Swapping side chains in a minibinder against a RES family protein

The target was a RES family NAD+ phosphorylase from Gemmatimonadales: MRLWRLVKTRYAATAFDGEGARLHGARWNSVGVRVAYAADSSALAVLEVLVNLGKVSVLPSYSLVAGKLPSSLMDDLEESTLPAGWNESPTPPDVQAIGDAWIGSGRFLALRVPSAIVQGSYSVLINPAHPDFGQFILEATTPYSFDARLMKLPGHVKSRRNLGVP

The starting binder was a helical miniprotein of 79 residues: SNYSDEAIKKLIRKLKIIVKMLIKYLKKKQKKNGGNPKITKLIKELEKMLKELNKDDMDDEELQKILRELVDVLELMEQ

The predicted pose of the binder on its target:
Amino acid sequence: MRLWRLVKTRYAATAFDGEGARLHGARWNSVGVRVAYAADSSALAVLEVLVNLGKVSVLPSYSLVAGKLPSSLMDDLEESTLPAGWNESPTPPDVQAIGDAWIGSGRFLALRVPSAIVQGSYSVLINPAHPDFGQFILEATTPYSFDARLMKLPGHVKSRRNLGVP
Amino acid sequence: SNYSDEAIKKLIRKLKIIVKMLIKYLKKKQKKNGGNPKITKLIKELEKMLKELNKDDMDDEELQKILRELVDVLELMEQ
Repeated sequence: MRLWRLVKTRYAATAFDGEGARLHGARWNSVGVRVAYAADSSALAVLEVLVNLGKVSVLPSYSLVAGKLPSSLMDDLEESTLPAGWNESPTPPDVQAIGDAWIGSGRFLALRVPSAIVQGSYSVLINPAHPDFGQFILEATTPYSFDARLMKLPGHVKSRRNLGVP
Repeated sequence: SNYSDEAIKKLIRKLKIIVKMLIKYLKKKQKKNGGNPKITKLIKELEKMLKELNKDDMDDEELQKILRELVDVLELMEQ
């Protein structure tokens, strides 16, 4: 099974180490719990980063990092088992507790979960501490950049600090 | 669940920005590559999405359709 993550280029070699999620928490984990997040398509990986960007006037250089793992090491989370509002922002604590419990179980290398953004698309949680993590294979890394001049939009485009525009 | 109208409106604003960015990117790429028909089709699809996103009232089903169409465009851009 192939998986993708869009990361800032300086983090491409560590795209799946789960350090960002451990430091900050994410939808499926509380702070302190190490989880790598991937998308089941490259387009979903890109879209999820773009929709979660704050008001930025300059996009950093990104790299699209592909990886793969055996499907037999991945479990599926049924959307019907999730509490109401699981896809809201900010993430509900009971959704983070589900991911924390899954990590603590140690049963599977990966868990396929529904995307909070695109219905019928999936994210994949990867446990970097799982004994089978050595079966996760890093593949191609592709540059993925948008020209900052293409981001000149009405409203906040004139912010001199964020856009590099006078 | 209380999926608020404000959450939908916030996502629509972000999607408008993303779609406009992609249109500008593809138009610049088209100038460099001399009118590629694949790029022309993608621009037309994105311009249609932008029209839909600019409507006064959009429900969750319409928004999900746009998100799926946007995923398809992004996949085609990478080919």

The site combined a hydrophobic target helix, bearing Ala43, Val46, Leu47, Leu50 and Val51, with loops around Asn87, Ile117 and Phe146. The binder met it mainly with its first and third helices. All the structures and outcomes here were model predictions, not experimental results. Each mutant carried swaps in the binder and was compared with the parent sequence, meaning the best design up to that point.

In the first mutant, asparagine in place of both Lys24 and Gln64 was predicted to lower binding. Lys24 had rested on target Leu150, and Gln64 had hydrogen-bonded to the target backbone at Ile117 and Gln119. Asparagine may have lacked the reach, but the mutant could not be placed reliably, and it was set aside.

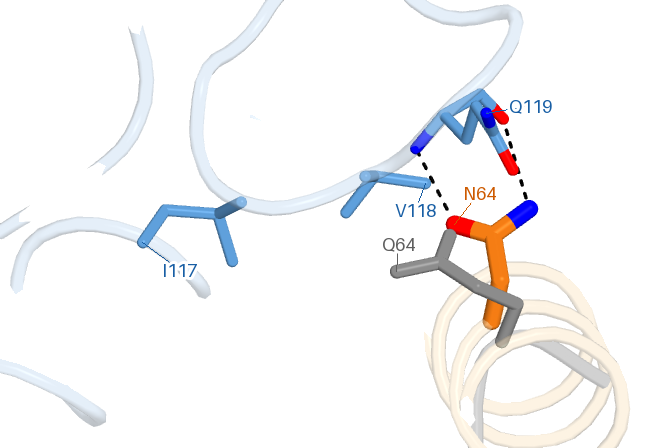
Asparagine (orange) in place of Gln64 (gray), with target Ile117, Val118 and Gln119 (blue). Throughout, dashed lines are the polar contacts of just the one model drawn; a bond that most other predictions lack is treated as absent in the text.

Modeled next was arginine in place of Tyr3, and it appeared to enhance binding. In the binder's opening loop, tyrosine had leaned on target Asn87, whereas arginine hydrogen-bonded to the target backbone at Ala116 and Ile117. A long hydrogen-bond donor probably suited those backbone carbonyls. This became the parent sequence.

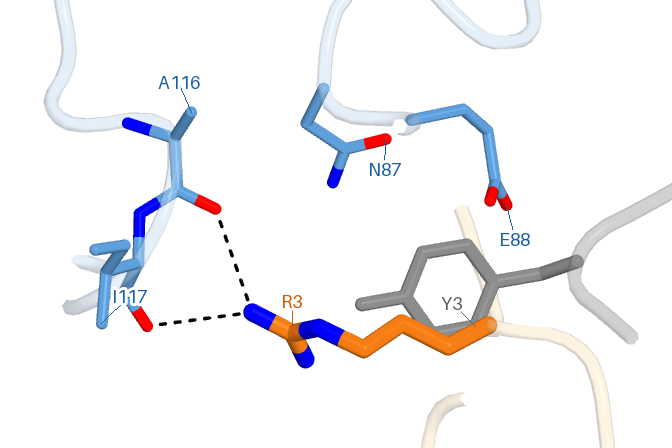
Arginine in place of Tyr3, with target Asn87, Glu88, Ala116 and Ile117.

Introduced into that parent, valine in place of Lys29 and alanine in place of Leu67 produced a predicted gain in binding. Position 29 had no lasting target contact either way, and alanine, on the third helix, still met target Ile117 and Val118. Binder Arg3 gained contacts with target Asn87 and Glu88, while binder Gln64 lost its backbone hydrogen bonds. Neither swap could be credited alone, and both were kept.

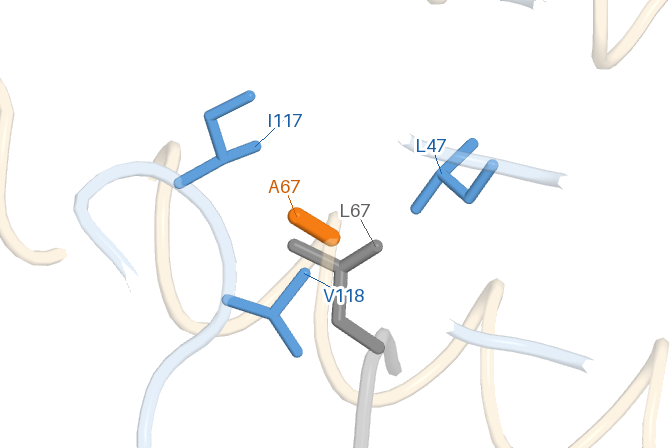
Alanine in place of Leu67, with target Leu47, Ile117 and Val118.

Histidine in place of Lys14, valine in place of Leu22 and alanine in place of Arg68 were together predicted to lower binding sharply. Lys14 had hydrogen-bonded to the backbone of target Val51, and Arg68 had lain against target Val118 while bonding to Ser121. Leu22 had no regular partner. Losing the long polar side chains was a plausible cause, though no dependable complex emerged. The parent stood.

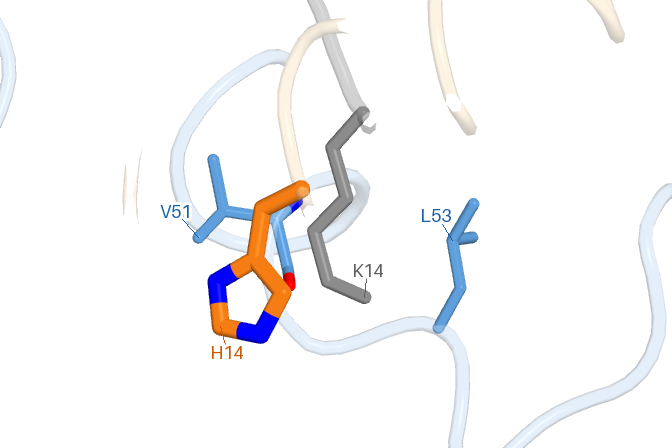
Histidine in place of Lys14, with target Val51 and Leu53.

The next model had tryptophan in place of Leu11, which appeared to impair binding severely. On the first helix, leucine had bridged target Val51 and Ile117, and tryptophan held only Ile117. The binder shifted, and its Arg3 and Lys14 lost contacts, suggesting that the large ring fitted poorly in these surroundings. The mutant was dropped.

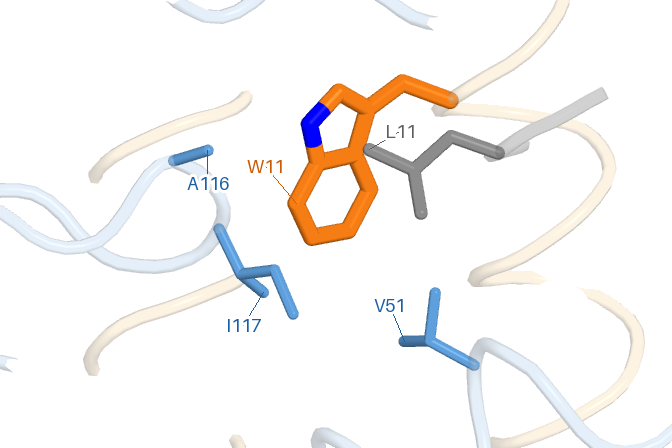
Tryptophan in place of Leu11, with target Val51, Ala116 and Ile117.

Put into the parent sequence, tryptophan in place of Leu70 and methionine in place of Glu75 produced a large predicted loss in binding. The original residues had sat against target Leu47 and Ala43, respectively. Tryptophan may have crowded the meeting helices, but without a trustworthy pose that remained a guess. Neither was kept.

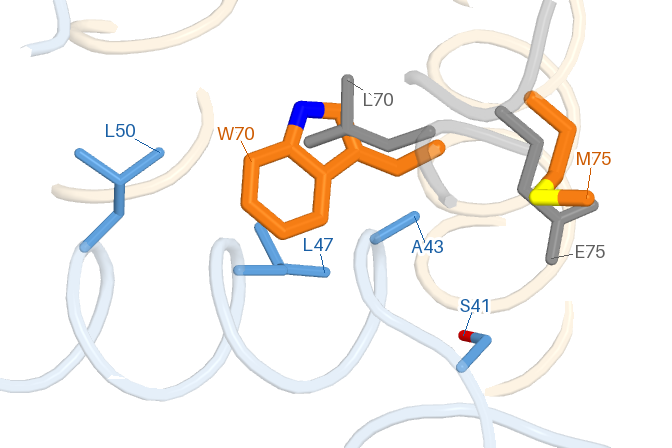
Tryptophan in place of Leu70 and methionine in place of Glu75, laid onto the parent's pose, with target Ala43, Leu47 and Leu50.

Methionine in place of Leu15, with glutamine in place of Lys65, lowered computed binding. Both positions were marginal to the interface before and after. Elsewhere, binder Arg3 and Lys14 lost hydrogen bonds to the target backbone, although Gln64 gained one, so the harm may have been indirect. The parent stayed.

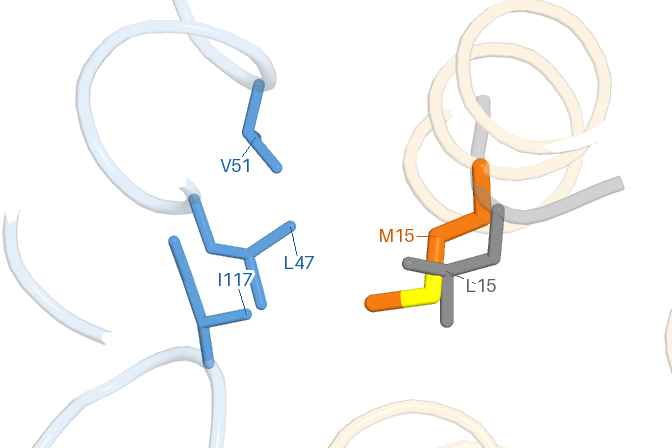
Methionine in place of Leu15, with target Leu47, Val51 and Ile117.

Then valine was modeled in place of both Ile18 and Ile39, with methionine in place of Glu78, and the set appeared to enhance binding. Val18 kept the contacts with target Leu50 and Val51, and position 39 stayed off the interface. Glu78 had only grazed the target, but in a shifted pose methionine nestled among target Ser42, Ala43, Val46 and Tyr144. A nonpolar chain on that largely nonpolar patch was the likeliest explanation, though it was never tested alone. All three swaps went forward.

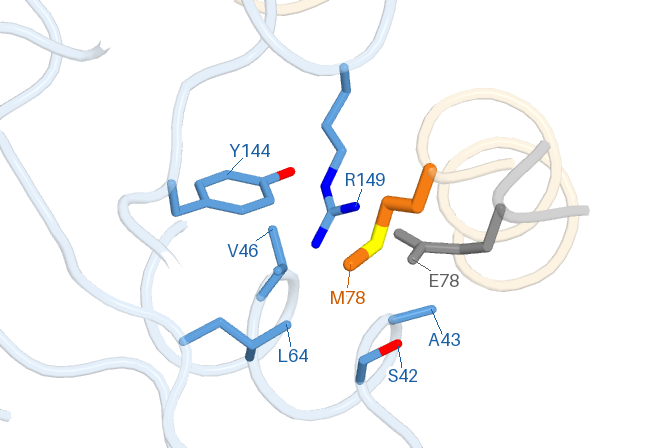
Methionine in place of Glu78, with target Ser42, Ala43, Val46 and Tyr144.

In this new parent, glutamate in place of Arg68 produced a large predicted loss in binding and was discarded. Arginine had lain along target Val118 and hydrogen-bonded to Ser121, whereas glutamate merely brushed target Val118 and Gln119. Binder Arg3 also lost its bond to target Asn87. The shorter, oppositely charged side chain apparently could not supply arginine's reach or its hydrogen-bond donors.

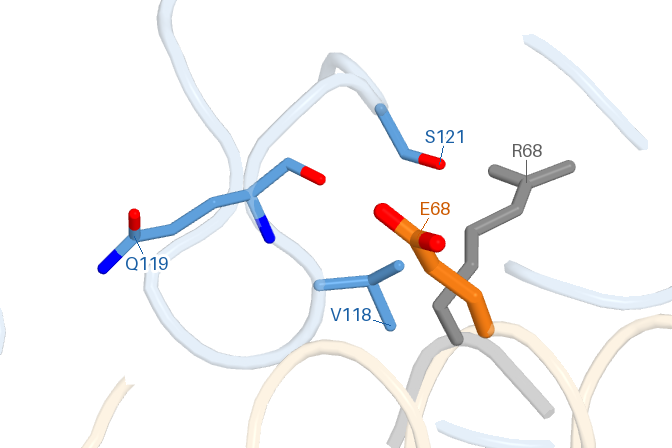
Glutamate in place of Arg68, with target Val118, Gln119 and Ser121.

Arginine in place of Lys10, with lysine in place of Val29, kept predicted binding steady. Arg10 turned a glancing contact into a hydrogen bond to the backbone of target Ser89. Lys29 lay against target Met151 as valine by then did, presumably using its hydrocarbon stem. With no net benefit, the parent was retained.

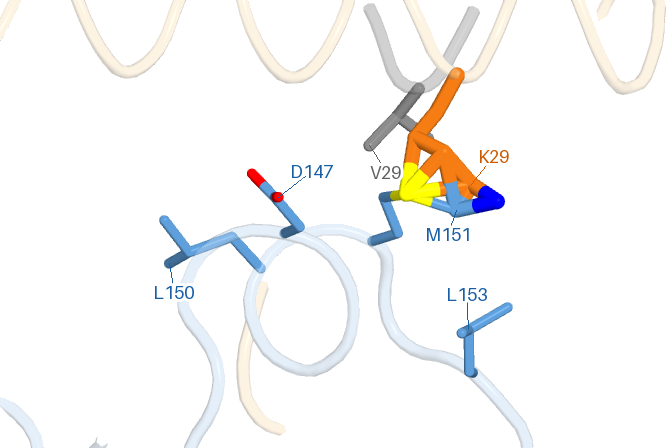
Lysine in place of Val29, with target Asp147, Leu150, Met151 and Leu153.

The following model combined serine in place of Asn2 with valine in place of Arg68, and it appeared to impair binding. Position 2 only skimmed the target either way. Valine, like glutamate, gave up the close fit on target Val118 and the bond to Ser121, suggesting that the earlier loss involved more than negative charge. Neither swap was adopted.

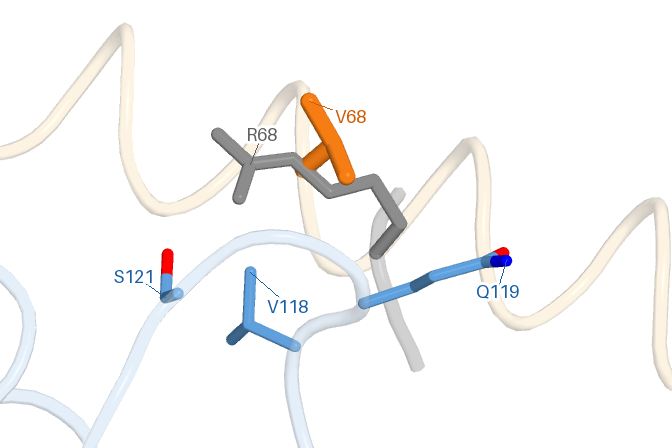
Valine in place of Arg68, with target Val118, Gln119 and Ser121.

Added to the parent sequence, methionine in place of Leu15 and tyrosine in place of Gln64 produced a predicted loss in binding. Tyrosine kept glutamine's contact with target Gln119, spread onto Ile117 and Val118, and hydrogen-bonded to Asn87. However, binder Arg3 lost its own bond to that asparagine, and Met15 found no stable partner. The contacts did not clearly explain the loss, and the pair was left behind.

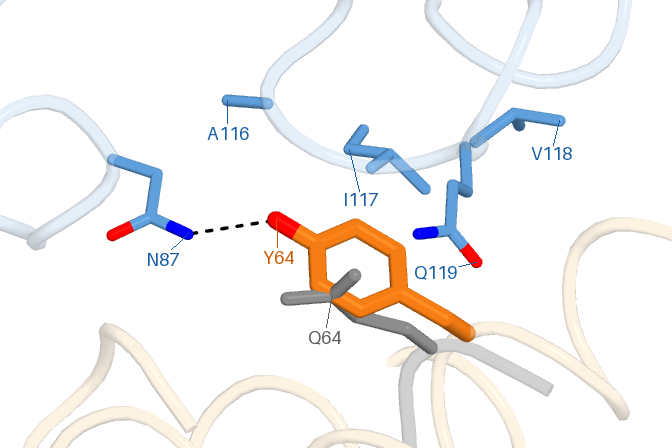
Tyrosine in place of Gln64, with target Asn87, Ile117, Val118 and Gln119.

Tryptophan in place of Leu11, with phenylalanine in place of Met21, was predicted to raise binding. Leu11 by now scarcely reached target Ile117. In a shifted pose, tryptophan covered target Ser89, Ala116 and Ile117 and hydrogen-bonded to the backbone of Asn87. Phenylalanine kept methionine's contact with target Leu50 and added the hydrophobic Leu59 and Phe146. Since tryptophan alone had fared badly in an earlier parent, its fit probably depended on Phe21, the intervening swaps, or both. This mutant became the parent.

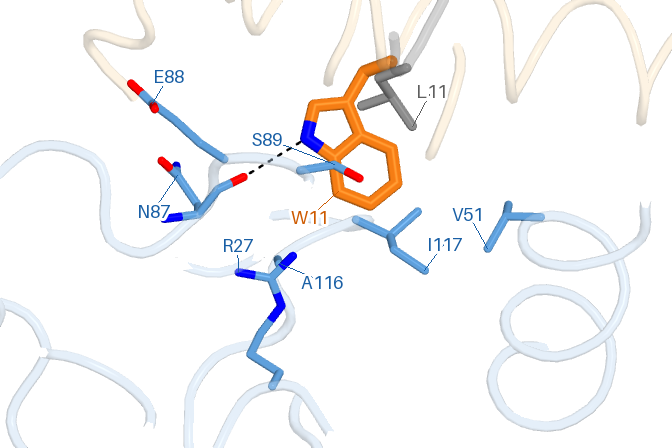
Tryptophan in place of Leu11, with target Asn87, Ser89, Ala116 and Ile117.

Modeled together, asparagine in place of Tyr25, methionine in place of Lys32 and lysine in place of Arg68 appeared to impair binding. Tyr25 had covered target Phe146, Asp147 and Met151, which asparagine hardly reached. Met32 loosened the contact with target Arg149, while Lys68 settled on target Gln119. Losing the ring's broad surface seemed the likeliest cause, and the parent stood.

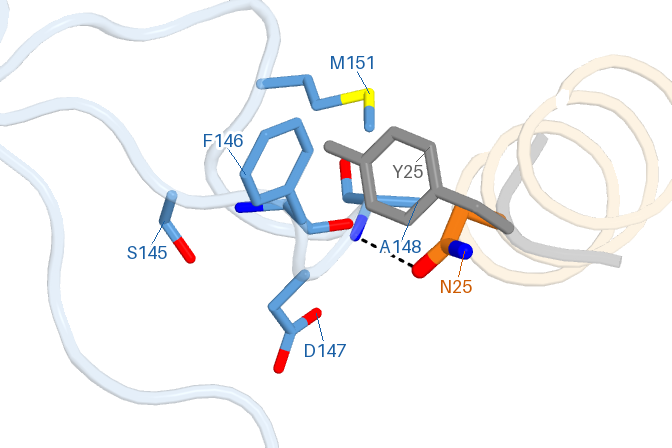
Asparagine in place of Tyr25, with target Phe146, Asp147, Ala148 and Met151.

In the same parent, phenylalanine in place of Tyr25 and asparagine in place of Asp60 produced no net change in predicted binding. Phenylalanine preserved tyrosine's contacts and added target Ala148, while position 60 stayed disengaged. This suggested that the ring mattered more than its hydroxyl. The swaps were not carried forward.

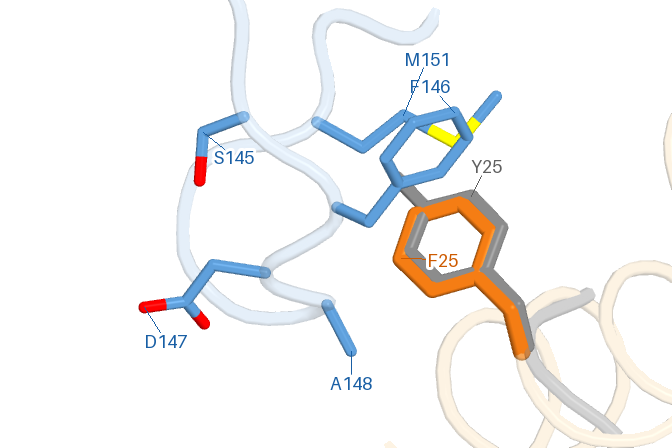
Phenylalanine in place of Tyr25, with target Phe146, Asp147, Ala148 and Met151.

Glutamate in place of Lys28, with phenylalanine in place of Leu63, held computed binding about level. Glutamate sat more closely against target Ala148 than lysine had, and phenylalanine just reached target Ile117, where leucine had made no lasting contact. These peripheral positions seemed tolerant, and the parent was unchanged.

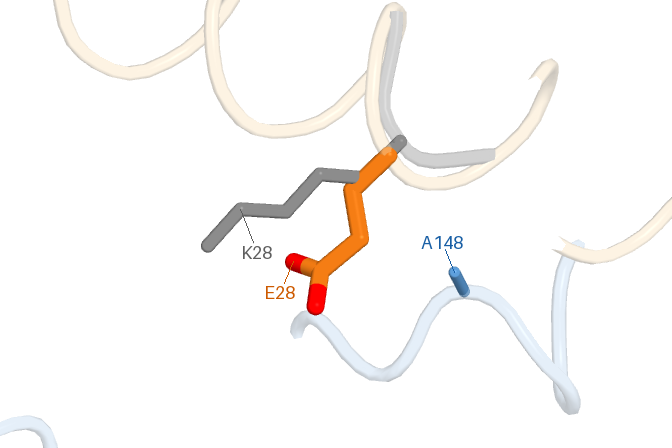
Glutamate in place of Lys28, with target Ala148.

Another model carried lysine in place of Arg68 and phenylalanine in place of Leu74, and it appeared to impair binding greatly. Position 68 touched the target only lightly with either residue. Phenylalanine kept leucine's contacts with target Ala43, Val46 and Leu47 and added Leu50, but binder Phe21 lost that same leucine, and binder Ala67 lost target Val118. The larger ring may have displaced its neighbors. Neither swap was kept.

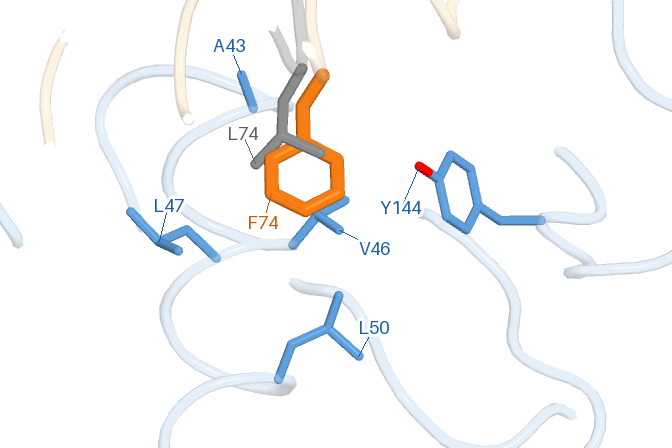
Phenylalanine in place of Leu74, with target Ala43, Val46, Leu47 and Leu50.

Introduced into the parent sequence, alanine in place of both Ile17 and Leu70 produced a large predicted loss in binding. Position 17 had no steady partner before or after, but Ala70 could not reach target Leu47 as leucine had, and binder Trp11 lost much of its hold. Trimming these side chains may have left a gap or loosened the binder's own fold. The parent remained.

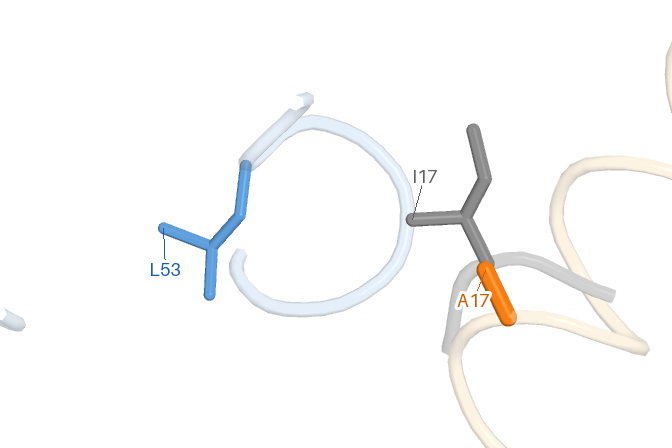
Alanine in place of Ile17, with target Leu53.

The best design overall was therefore the mutant that brought in Trp11 and Phe21, while inheriting Arg3, Val18, Val29, Val39, Ala67 and Met78. Its interface was modeled with confidence, and it was predicted to bind far better than the start.

Its sequence was: SNRSDEAIKKWIRKLKIVVKFLIKYLKKVQKKNGGNPKVTKLIKELEKMLKELNKDDMDDEELQKIARELVDVLELMMQ

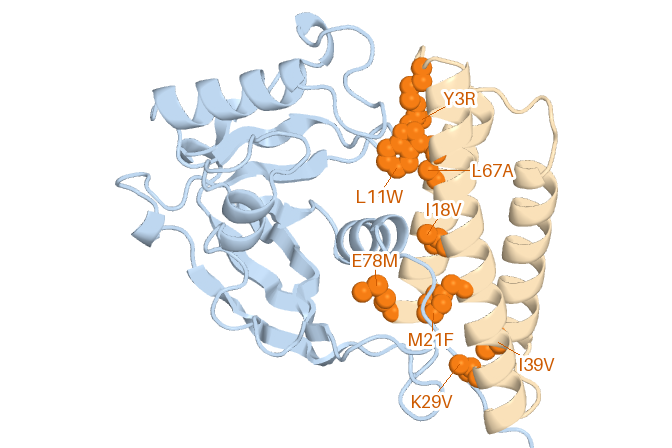
The final complex, with the target pale blue, the binder pale orange and the side chains that differ from the start as orange spheres.

What the predictions favored against this target was a closely fitted hydrophobic face. The binder's Val18, Leu70, Leu74 and Met78 supplied flexible or modestly sized nonpolar side chains for the target helix, and its small Ala67 and Val71 met the target loop around Val118. Aromatic rings at binder positions 21 and 25 covered the region of target Phe146. At the rim, the models favored arginine at position 3 for bonding to the target backbone, and tryptophan at 11 only in the later setting that included Phe21.

The predictions argued against glutamate at binder position 68, and no mutant that replaced that arginine matched its parent. Mutants with tryptophan or alanine at 70, phenylalanine at 74, asparagine at 25 or methionine at 15 were also disfavored, although each carried other swaps. Extra bulk or extra contacts did not reliably improve predicted binding, and a side chain's value seemed to depend on how it fitted with its neighbors.